The target is an ester cyclase from Halobacteria.

Target sequence: MQASVVGTNVTEEREPMAATEETNKQLVRRSNDEIWGDGNLDIIEGYVADDYVEHNAASPQTIHGPEGYKENVQIVRSAFPDLEVTTEDVIAEDDKVVTRYTLRGTHEGELMGIEPTGKTIEVQGISIGRFEDETVVEGWSVIDMMSMMQQLGIVETPG

Starting minibinder sequence: SFPPEAYRGMQIAYYAKKKGDVRSLREALRELREILREARRRGDRALISVMEVLIRGSEKSLREAIEEERRR

Backbone model:
């Protein structure tokens, strides 16, 4: 056995903050892929805390718990059944993950009172998730709603 | 920037349609029209455009709700 200068460090398995941050980043990537991209709602209750709260400036309603999270996913995916989510940047520090992402889809279902337009969208958003024990417990989210409404032909583009 | 009142309008339209009864949709339309009136007073073109879409959608839902009651 090589009990080198760092032998004790090699044999001790600790969870440094960097390993926790990496795990939390992977949870966000999985969420984007499986929940939002694939529509796998079954994993939401293991990912989202019972007392989860999302503060969303783009939505006037605060989202609560796994059921609120699920409802939001269903609203967006029914409006854009071909929704694709691309994770552009993922940055973690301590218990928070910041994600920049791109949403693409075709507006084929009702979106928050807006009848389908048949137009495609490509918009960016940013979210922050706070994690405890591999579970998201609090979130903040914004999306480029003006660009979305312009791409849907609802709001006139400048010039 | 996207007008904050448009988010409120979208919420009003969404929950009235989810509830789906004639009374809720009429109340929602009253509120949406108030927002539109203020948007026109201010000349807020983006807000006007969004509110007009929400009102048309809610008017359609109201017609459907009335028709559903007649089919009972």
């Amino acid at each position: 056995m090589q009990a080198s200068v760092v032998g004790t460090n090699v044999t001790e398995e600790r969870e440094p903050m960097a390993a926790t941050e990496e795990t939390n980043k992977q949870l966000v990537r999985r969420s984007n892929d499986e929940i939002w991209g694939d529509g796998n709602l079954d994993i939401i209750e293991g990912y989202v805390a019972d007392d989860y709260v999302e503060h969303n400036a783009a939505s006037p309603q605060t989202i609560h718990g796994p059921e609120g999270y699920k409802e939001n996913v269903q609203i967006v995916r029914s409006a854009f059944p071909d929704l694709e989510v691309t994770t552009e940047d993922v940055i973690a520090e301590d218990d928070k993950v910041v994600t920049r992402y791109t949403l693409r889809g075709t507006h084929e279902g009702e979106l928050m009172g807006i009848e389908p337009t048949g137009k495609t969208i490509e918009v960016q958003g940013i979210s922050i998730g706070r994690f405890e024990d591999e579970t998201v417990v609090e979130g903040w989210s914004v999306i480029d709603m003006m660009s979305m409404m312009q791409q849907l032909g609802i709001v006139e583009t400048p010039g | 920037s996207f007008p904050p009142e448009a988010y409120r309008g979208m919420q009003i339209a969404y929950y009235a349609k989810k509830k789906g009864d004639v009374r809720s949709l009429r109340e929602a339309l009253r509120e949406l029209r108030e927002i539109l009136r203020e948007a026109r007073r201010r000349g807020d073109r983006a807000l006007i455009s969004v509110m007009e879409v929400l009102i048309r959608g809610s008017e359609k839902s109201l017609r459907e709700a009335i028709e559903e009651e007649r089919r009972r």

Every structure and outcome here reflects how a prediction model sees the interface, and none comes from an experiment.

## Mutant 1: F2V

F2V is predicted to diminish binding, so the starting design remains the baseline. Phe2, in the binder's N-terminal loop, rests against the target's Met145, Met146 and Met149. Valine keeps the first two but loses Met149, suggesting that it is too short to span this nonpolar patch. A salt bridge from binder Lys17 to target Glu115 also disappears.

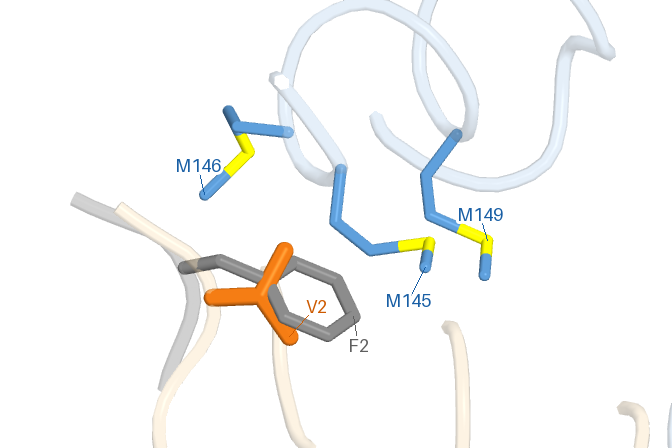
F2V, with the old side chain in gray, the new one in orange, and target Met145, Met146 and Met149 in blue. Dashes in these pictures mark polar contacts in a single prediction; the text counts only contacts that most of the models share.

## Mutant 2: M10V

M10V comes out far behind in the prediction. Met10, on binder helix 1, lies against target Met112, whereas the mutant cannot be placed on the target with confidence. Methionine's long, flexible side chain may fit here in a way that a branched one cannot.

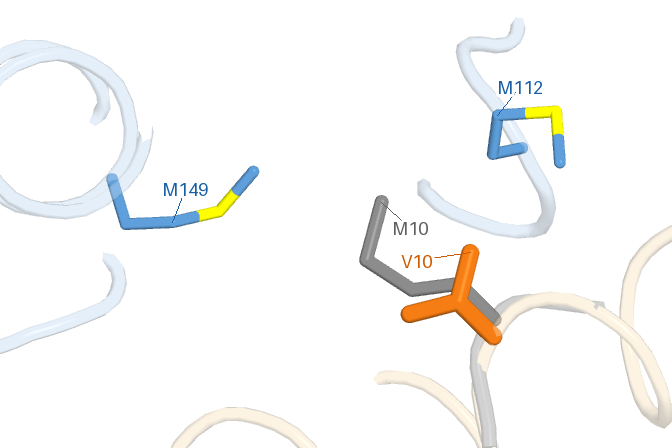
M10V laid onto the baseline pose, beside target Met112 and Met149.

## Mutant 3: Q11V+A46Y

Together, Q11V+A46Y are predicted to diminish binding sharply. In the baseline, Gln11 on binder helix 1 meets target Pro60, and Ala46 on binder helix 3 sits against target Met146 and Val155. The mutant has no reliable pose. Valine may suit the helix poorly, or tyrosine may be too bulky for alanine's space, but the two effects cannot be separated.

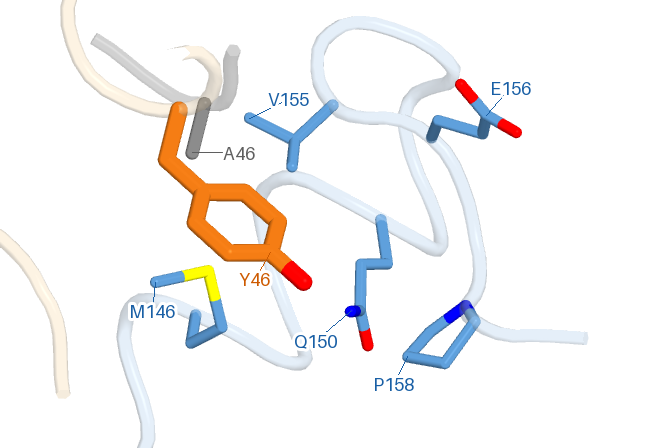
The A46Y edit, with target Met146, Gln150, Val155, Glu156 and Pro158.

## Mutant 4: A46V

A46V is predicted to boost binding and becomes part of the baseline. Binder Val46 touches the same target residues as alanine did, Met146 and Val155. With the partners unchanged, the likely gain is a closer fit, as valine's additional carbons fill more of the space between these hydrophobic side chains.

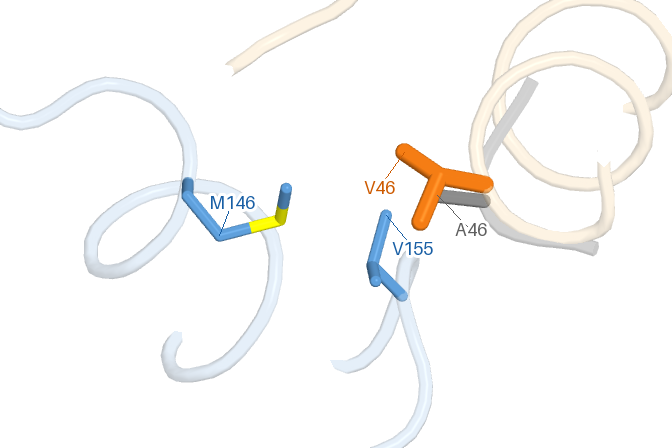
A46V beside target Met146 and Val155.

## Mutant 5: S49G

With S49G, the design falls behind the new baseline in the prediction. Ser49, on binder helix 3, only grazes target Ile154 and Val155, and glycine retains just the light touch on Ile154. That small loss, or glycine's tendency to loosen a helix, may be a cost when the neighboring residues stay as they are.

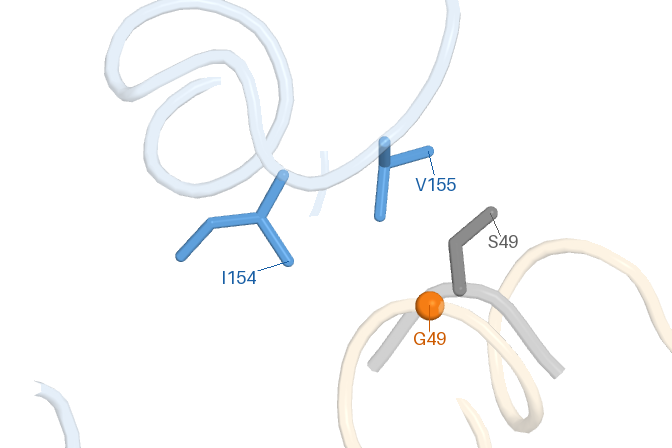
S49G near target Ile154 and Val155.

## Mutant 6: Y7F

Y7F greatly diminishes predicted binding. Tyr7, on binder helix 1, contacts both Ala58 in a target loop and Met145 in a target helix. Phenylalanine gives up both and settles against target Ser59. Since the side chains differ only by a hydroxyl, that group may help position the ring, although no specific hydrogen bond is identified for it.

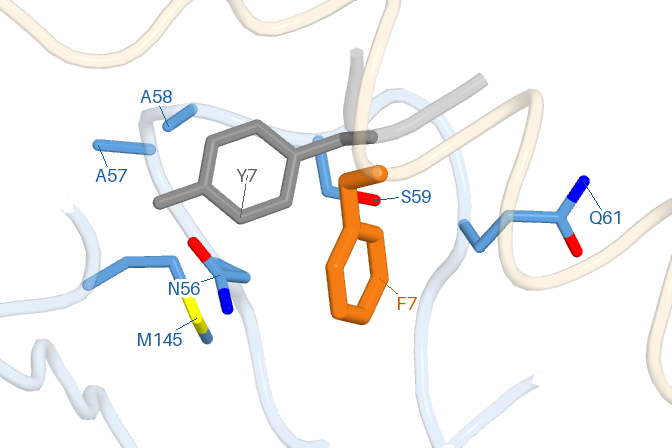
Y7F among target Asn56, Ala57, Ala58, Ser59, Gln61 and Met145.

## Mutant 7: M10L+V46I

The prediction puts M10L+V46I far behind the baseline. Binder Met10 normally meets target Met112, and binder Val46 meets target Met146 and Val155, but the mutant yields no trustworthy arrangement. Both edits preserve hydrophobic character, which suggests that shape also matters at one or both sites.

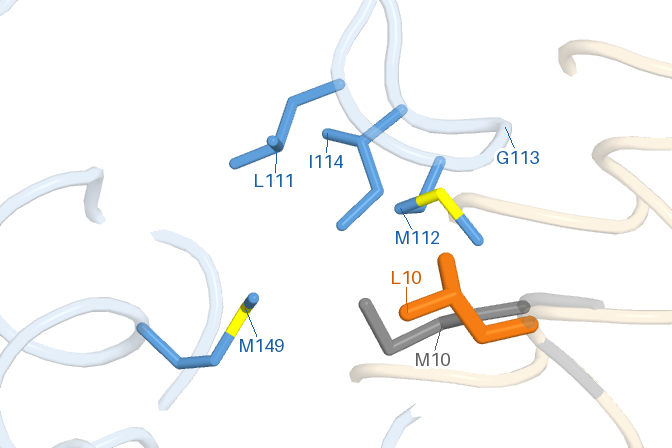
The M10L edit laid onto the baseline pose, with target Leu111, Met112, Gly113, Ile114 and Met149.

## Mutant 8: R45V

R45V is expected to diminish binding severely. Arg45, on binder helix 3, forms a salt bridge with target Glu156 in the starting design but only brushes it in the current baseline. With valine, the binder's placement becomes uncertain. So faint a contact does not explain so large a drop, though the lost charge or valine's weaker preference for helices could contribute.

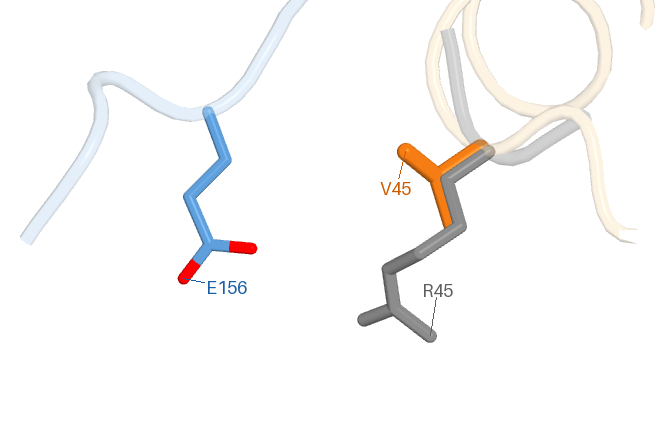
R45V superimposed on the baseline pose, next to target Glu156.

## Mutant 9: F2M

F2M leaves predicted binding about the same, and the baseline keeps phenylalanine. Binder Phe2 now leans on target Met145 and Met149, while methionine reaches both and adds Met146. Unlike valine, both residues extend to Met149, so hydrophobic reach seems more important at this loop position than an aromatic ring.

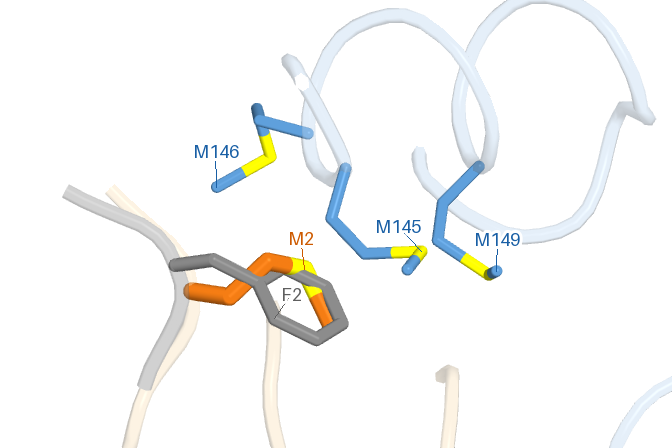
F2M with target Met145, Met146 and Met149.

## Mutant 10: V50F

V50F trails the baseline by a wide margin in the prediction. Val50, on binder helix 3, makes only glancing contact with target Ile154 and Val155, whereas phenylalanine presses against target Ile114, Met149 and Ile154. Binder Tyr15 also gains a hydrogen bond to target Gln61, and binder Lys60 a salt bridge to target Glu115.

These gains do not account for the result. The large ring may crowd the interface, and a longer list of contacts need not mean a better fit.

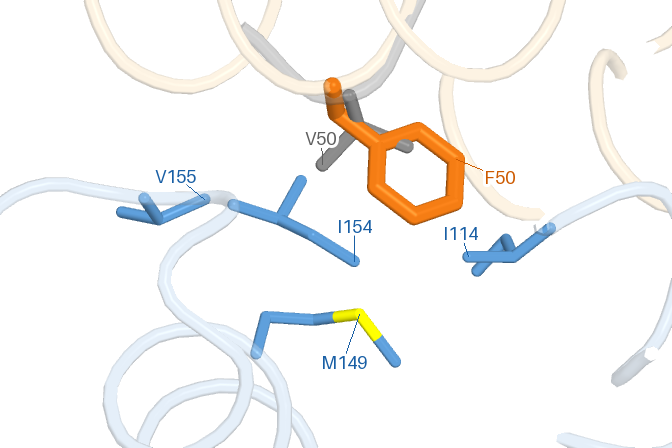
V50F among target Ile114, Met149, Ile154 and Val155.

## Mutant 11: S49V

S49V is predicted to diminish binding substantially. Binder Ser49 skims target Ile154 and Val155, but the mutant adopts a different pose, with Val49 against target Lys96 and Trp140. One reading is that the original arrangement has little room for a branched side chain here, so the new contacts reflect a displaced binder.

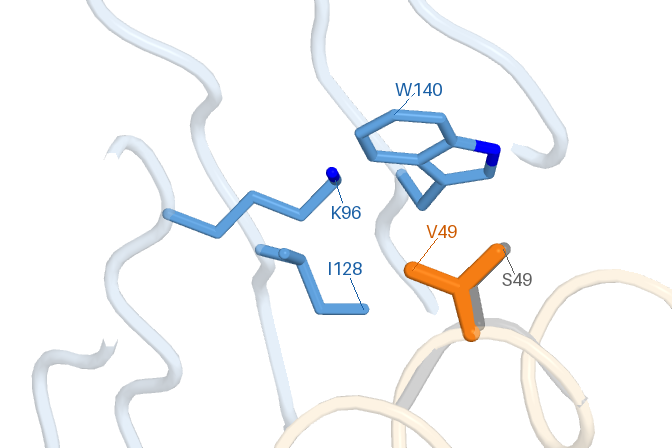
S49V with the old binder laid onto the new pose, near target Lys96, Ile128 and Trp140.

## Mutant 12: Y7Q

Y7Q ends up far behind in the prediction. Where binder Tyr7 nestles against target Ala58 and Met145, glutamine scarcely reaches target Asn56 and Ala57. Glutamine offers polarity without a ring, and phenylalanine a ring without polarity. That both fare poorly suggests this site needs tyrosine's combination of the two.

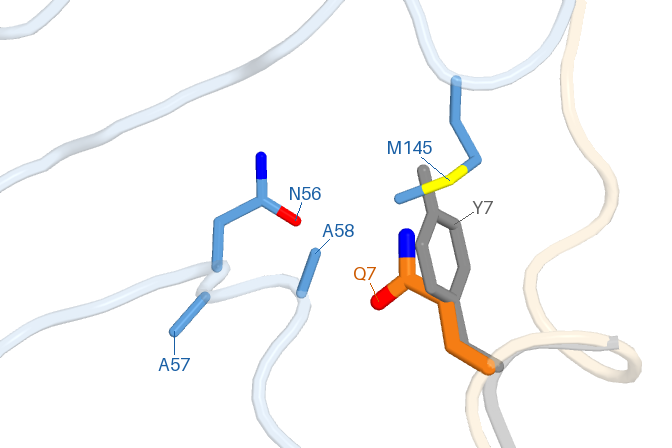
Y7Q beside target Asn56, Ala57, Ala58 and Met145.

## Mutant 13: Y7F+K18R

Predicted binding is much diminished with Y7F+K18R. In the baseline, binder Tyr7 contacts target Ala58 and Met145, while Lys18, farther along binder helix 1, forms a salt bridge with target Glu71. Arginine preserves the charge, yet no dependable complex emerges. Y7F is damaging enough alone to account for this, so the mutant says little about K18R.

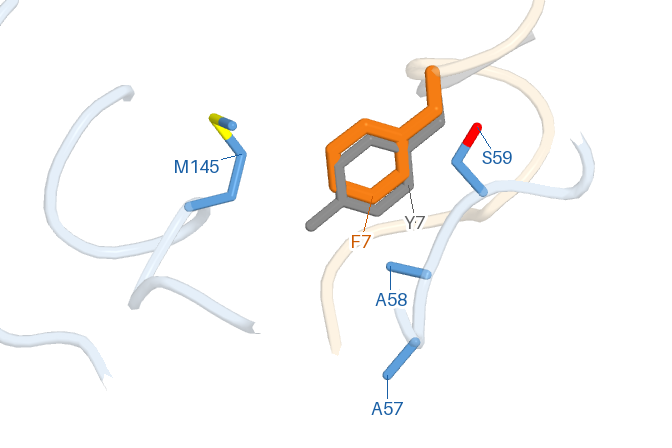
The Y7F edit, with target Ala57, Ala58, Ser59 and Met145.

## Mutant 14: S49G+V53A

S49G+V53A comes out far ahead in the prediction, and both edits join A46V in the baseline. On binder helix 3, Gly49 keeps a faint contact with target Ile154 and loses the one with Val155. One turn along, Ala53 rests on target Ile114 and Ile154, just as valine did.

The contacts alone do not explain the gain, but two smaller residues may let the helix seat more snugly against the isoleucines. Since S49G alone comes out behind, adding V53A makes the difference. Whether alanine needs the glycine remains unknown, because V53A is not tried by itself.

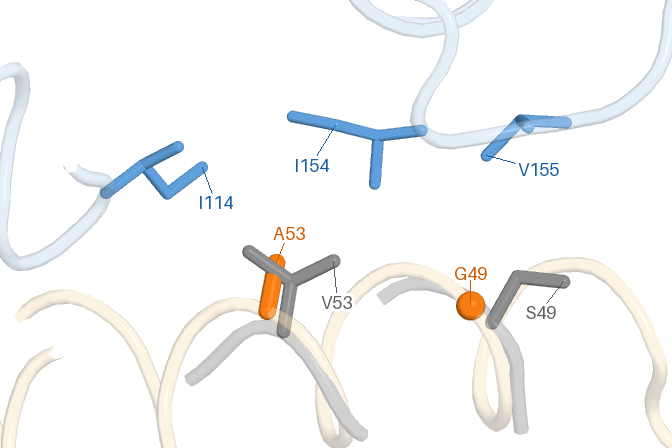
S49G+V53A facing target Ile114, Ile154 and Val155.

## Mutant 15: G9L

Against this new baseline, G9L is predicted to diminish binding. Neither glycine nor leucine at position 9 of binder helix 1 holds a consistent contact with the target, although nearby binder Tyr7 picks up target Ser59. The effect is probably indirect, perhaps because the added bulk alters the binder's own packing.

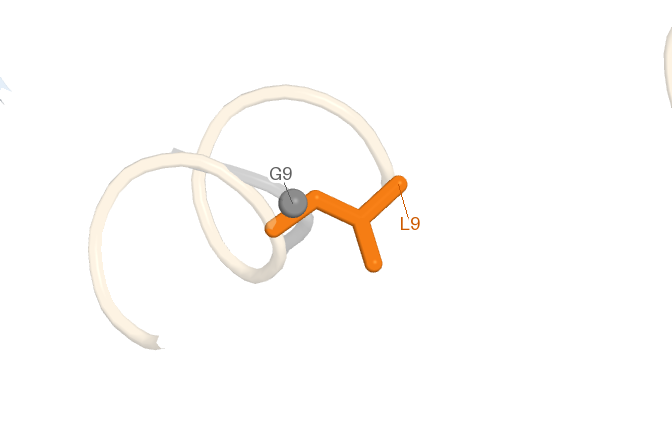
G9L, with no target residue close enough to be drawn.

## Mutant 16: Y15L

Y15L finishes about level with the baseline in the prediction and is not carried forward. Tyr15, on binder helix 1, has no lasting target contact, and leucine merely brushes target Gln61. The position appears to lie at the rim of the interface, where the ring contributes little.

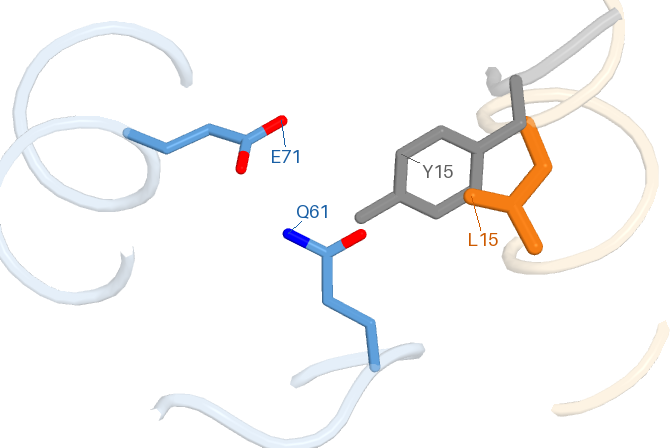
Y15L near target Gln61 and Glu71.

## Mutant 17: Q11A+A53E

Q11A+A53E falls a long way behind in the prediction. Binder Gln11 lies against target Pro60 in the baseline, and binder Ala53 against target Ile114 and Ile154, but the mutant's position is unresolved. Burying a charged glutamate between isoleucines is plausibly costly. Shortening Gln11 could also matter, so neither edit can be singled out.

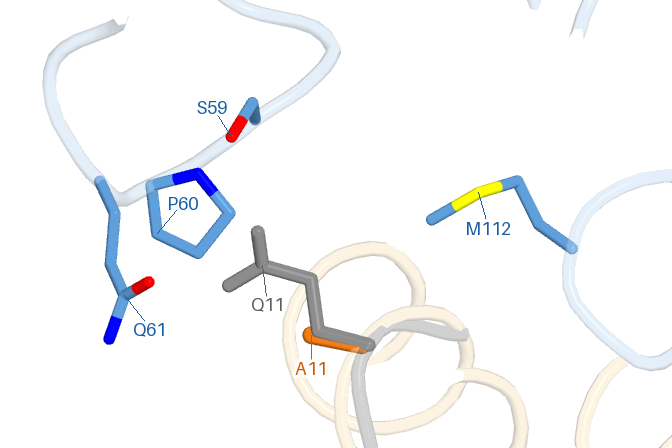
The Q11A edit laid onto the baseline pose, with target Ser59, Pro60, Gln61 and Met112.

## Mutant 18: Y15N+K19A

Y15N+K19A makes little difference to predicted binding, and the baseline stands. Neither Tyr15 nor Lys19 on binder helix 1 engages the target steadily. In the mutant, Asn15 lightly touches target Gln61, and Ala19 still has no regular partner. Elsewhere, binder Arg45 gains a salt bridge to target Glu156, while binder Lys17 loses its packing against target Glu110. The result supports the view that both edited positions are peripheral.

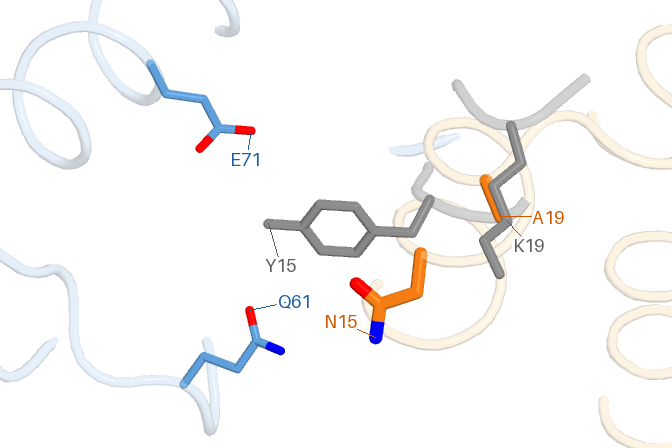
Y15N+K19A, with target Gln61 and Glu71.

## Mutant 19: L54K+G57K

L54K+G57K is predicted to diminish binding heavily. On binder helix 3, Leu54 covers Gly113 and Ile114 of a target loop, while Gly57 just reaches target Gly113 and Glu115. The mutant finds no convincing placement. Although Glu115 offers a negative charge nearby, losing the hydrophobic leucine or crowding the space at position 57 may outweigh any attraction to lysine.

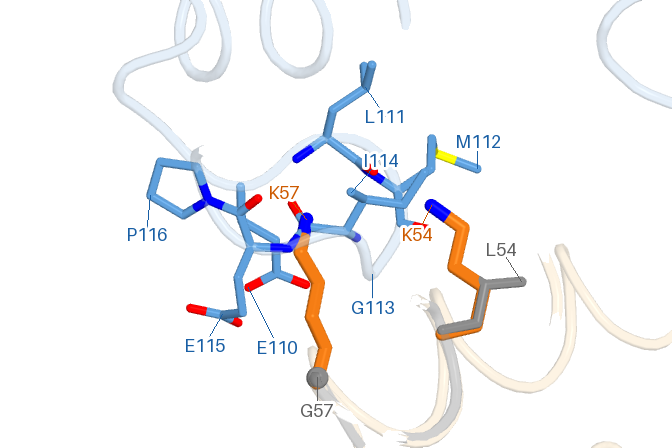
L54K+G57K overlaid on the baseline pose, along target residues Glu110 through Pro116.

## The resulting design

The best design overall is mutant 14, which carries A46V+S49G+V53A. It comes out far ahead of the starting design in the prediction, and its interface is modelled with confidence.

Final sequence: SFPPEAYRGMQIAYYAKKKGDVRSLREALRELREILREARRRGDRVLIGVMEALIRGSEKSLREAIEEERRR

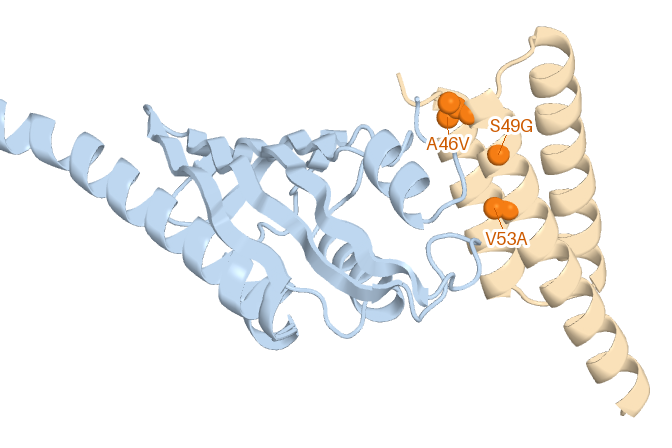
The whole final complex, with the target in pale blue, the binder in pale orange, and side chains that differ from the start as orange spheres.

## What this target wants from a binder

The predictions favor a closely fitted hydrophobic surface bordered by positive charges. Binder position 2 does best with a long nonpolar side chain, phenylalanine or methionine, that reaches target Met145 and Met149. On helix 1, they favor keeping binder Tyr7 against target Ala57, Ala58 and Met145, and binder Met10 against target Met112.

Other contacts appear in the final model without having been probed individually. Binder Gln11 meets target Pro60, and binder Tyr14 lies against target Ile75 and Met112 while hydrogen bonding to Glu71. Binder Lys17, Lys18 and Lys60 pair with target Glu110, Glu71 and Glu115, respectively.

On binder helix 3, size appears decisive. The predictions favor valine at position 46 against target Met146 and Val155, and the small pair Gly49 and Ala53 facing the patch formed by target Ile114 and Ile154, with binder Arg45, Val50 and Leu54 retained. Binder positions 15 and 19, on helix 1, tolerate the changes tried.

The predictions disfavor replacing binder Tyr7, putting valine at binder positions 2, 10 or 45, adding bulk at 9, 49 or 50, and using Gly49 without Ala53. Charges at binder positions 53, 54 and 57 also look best avoided, though that evidence comes only from paired edits.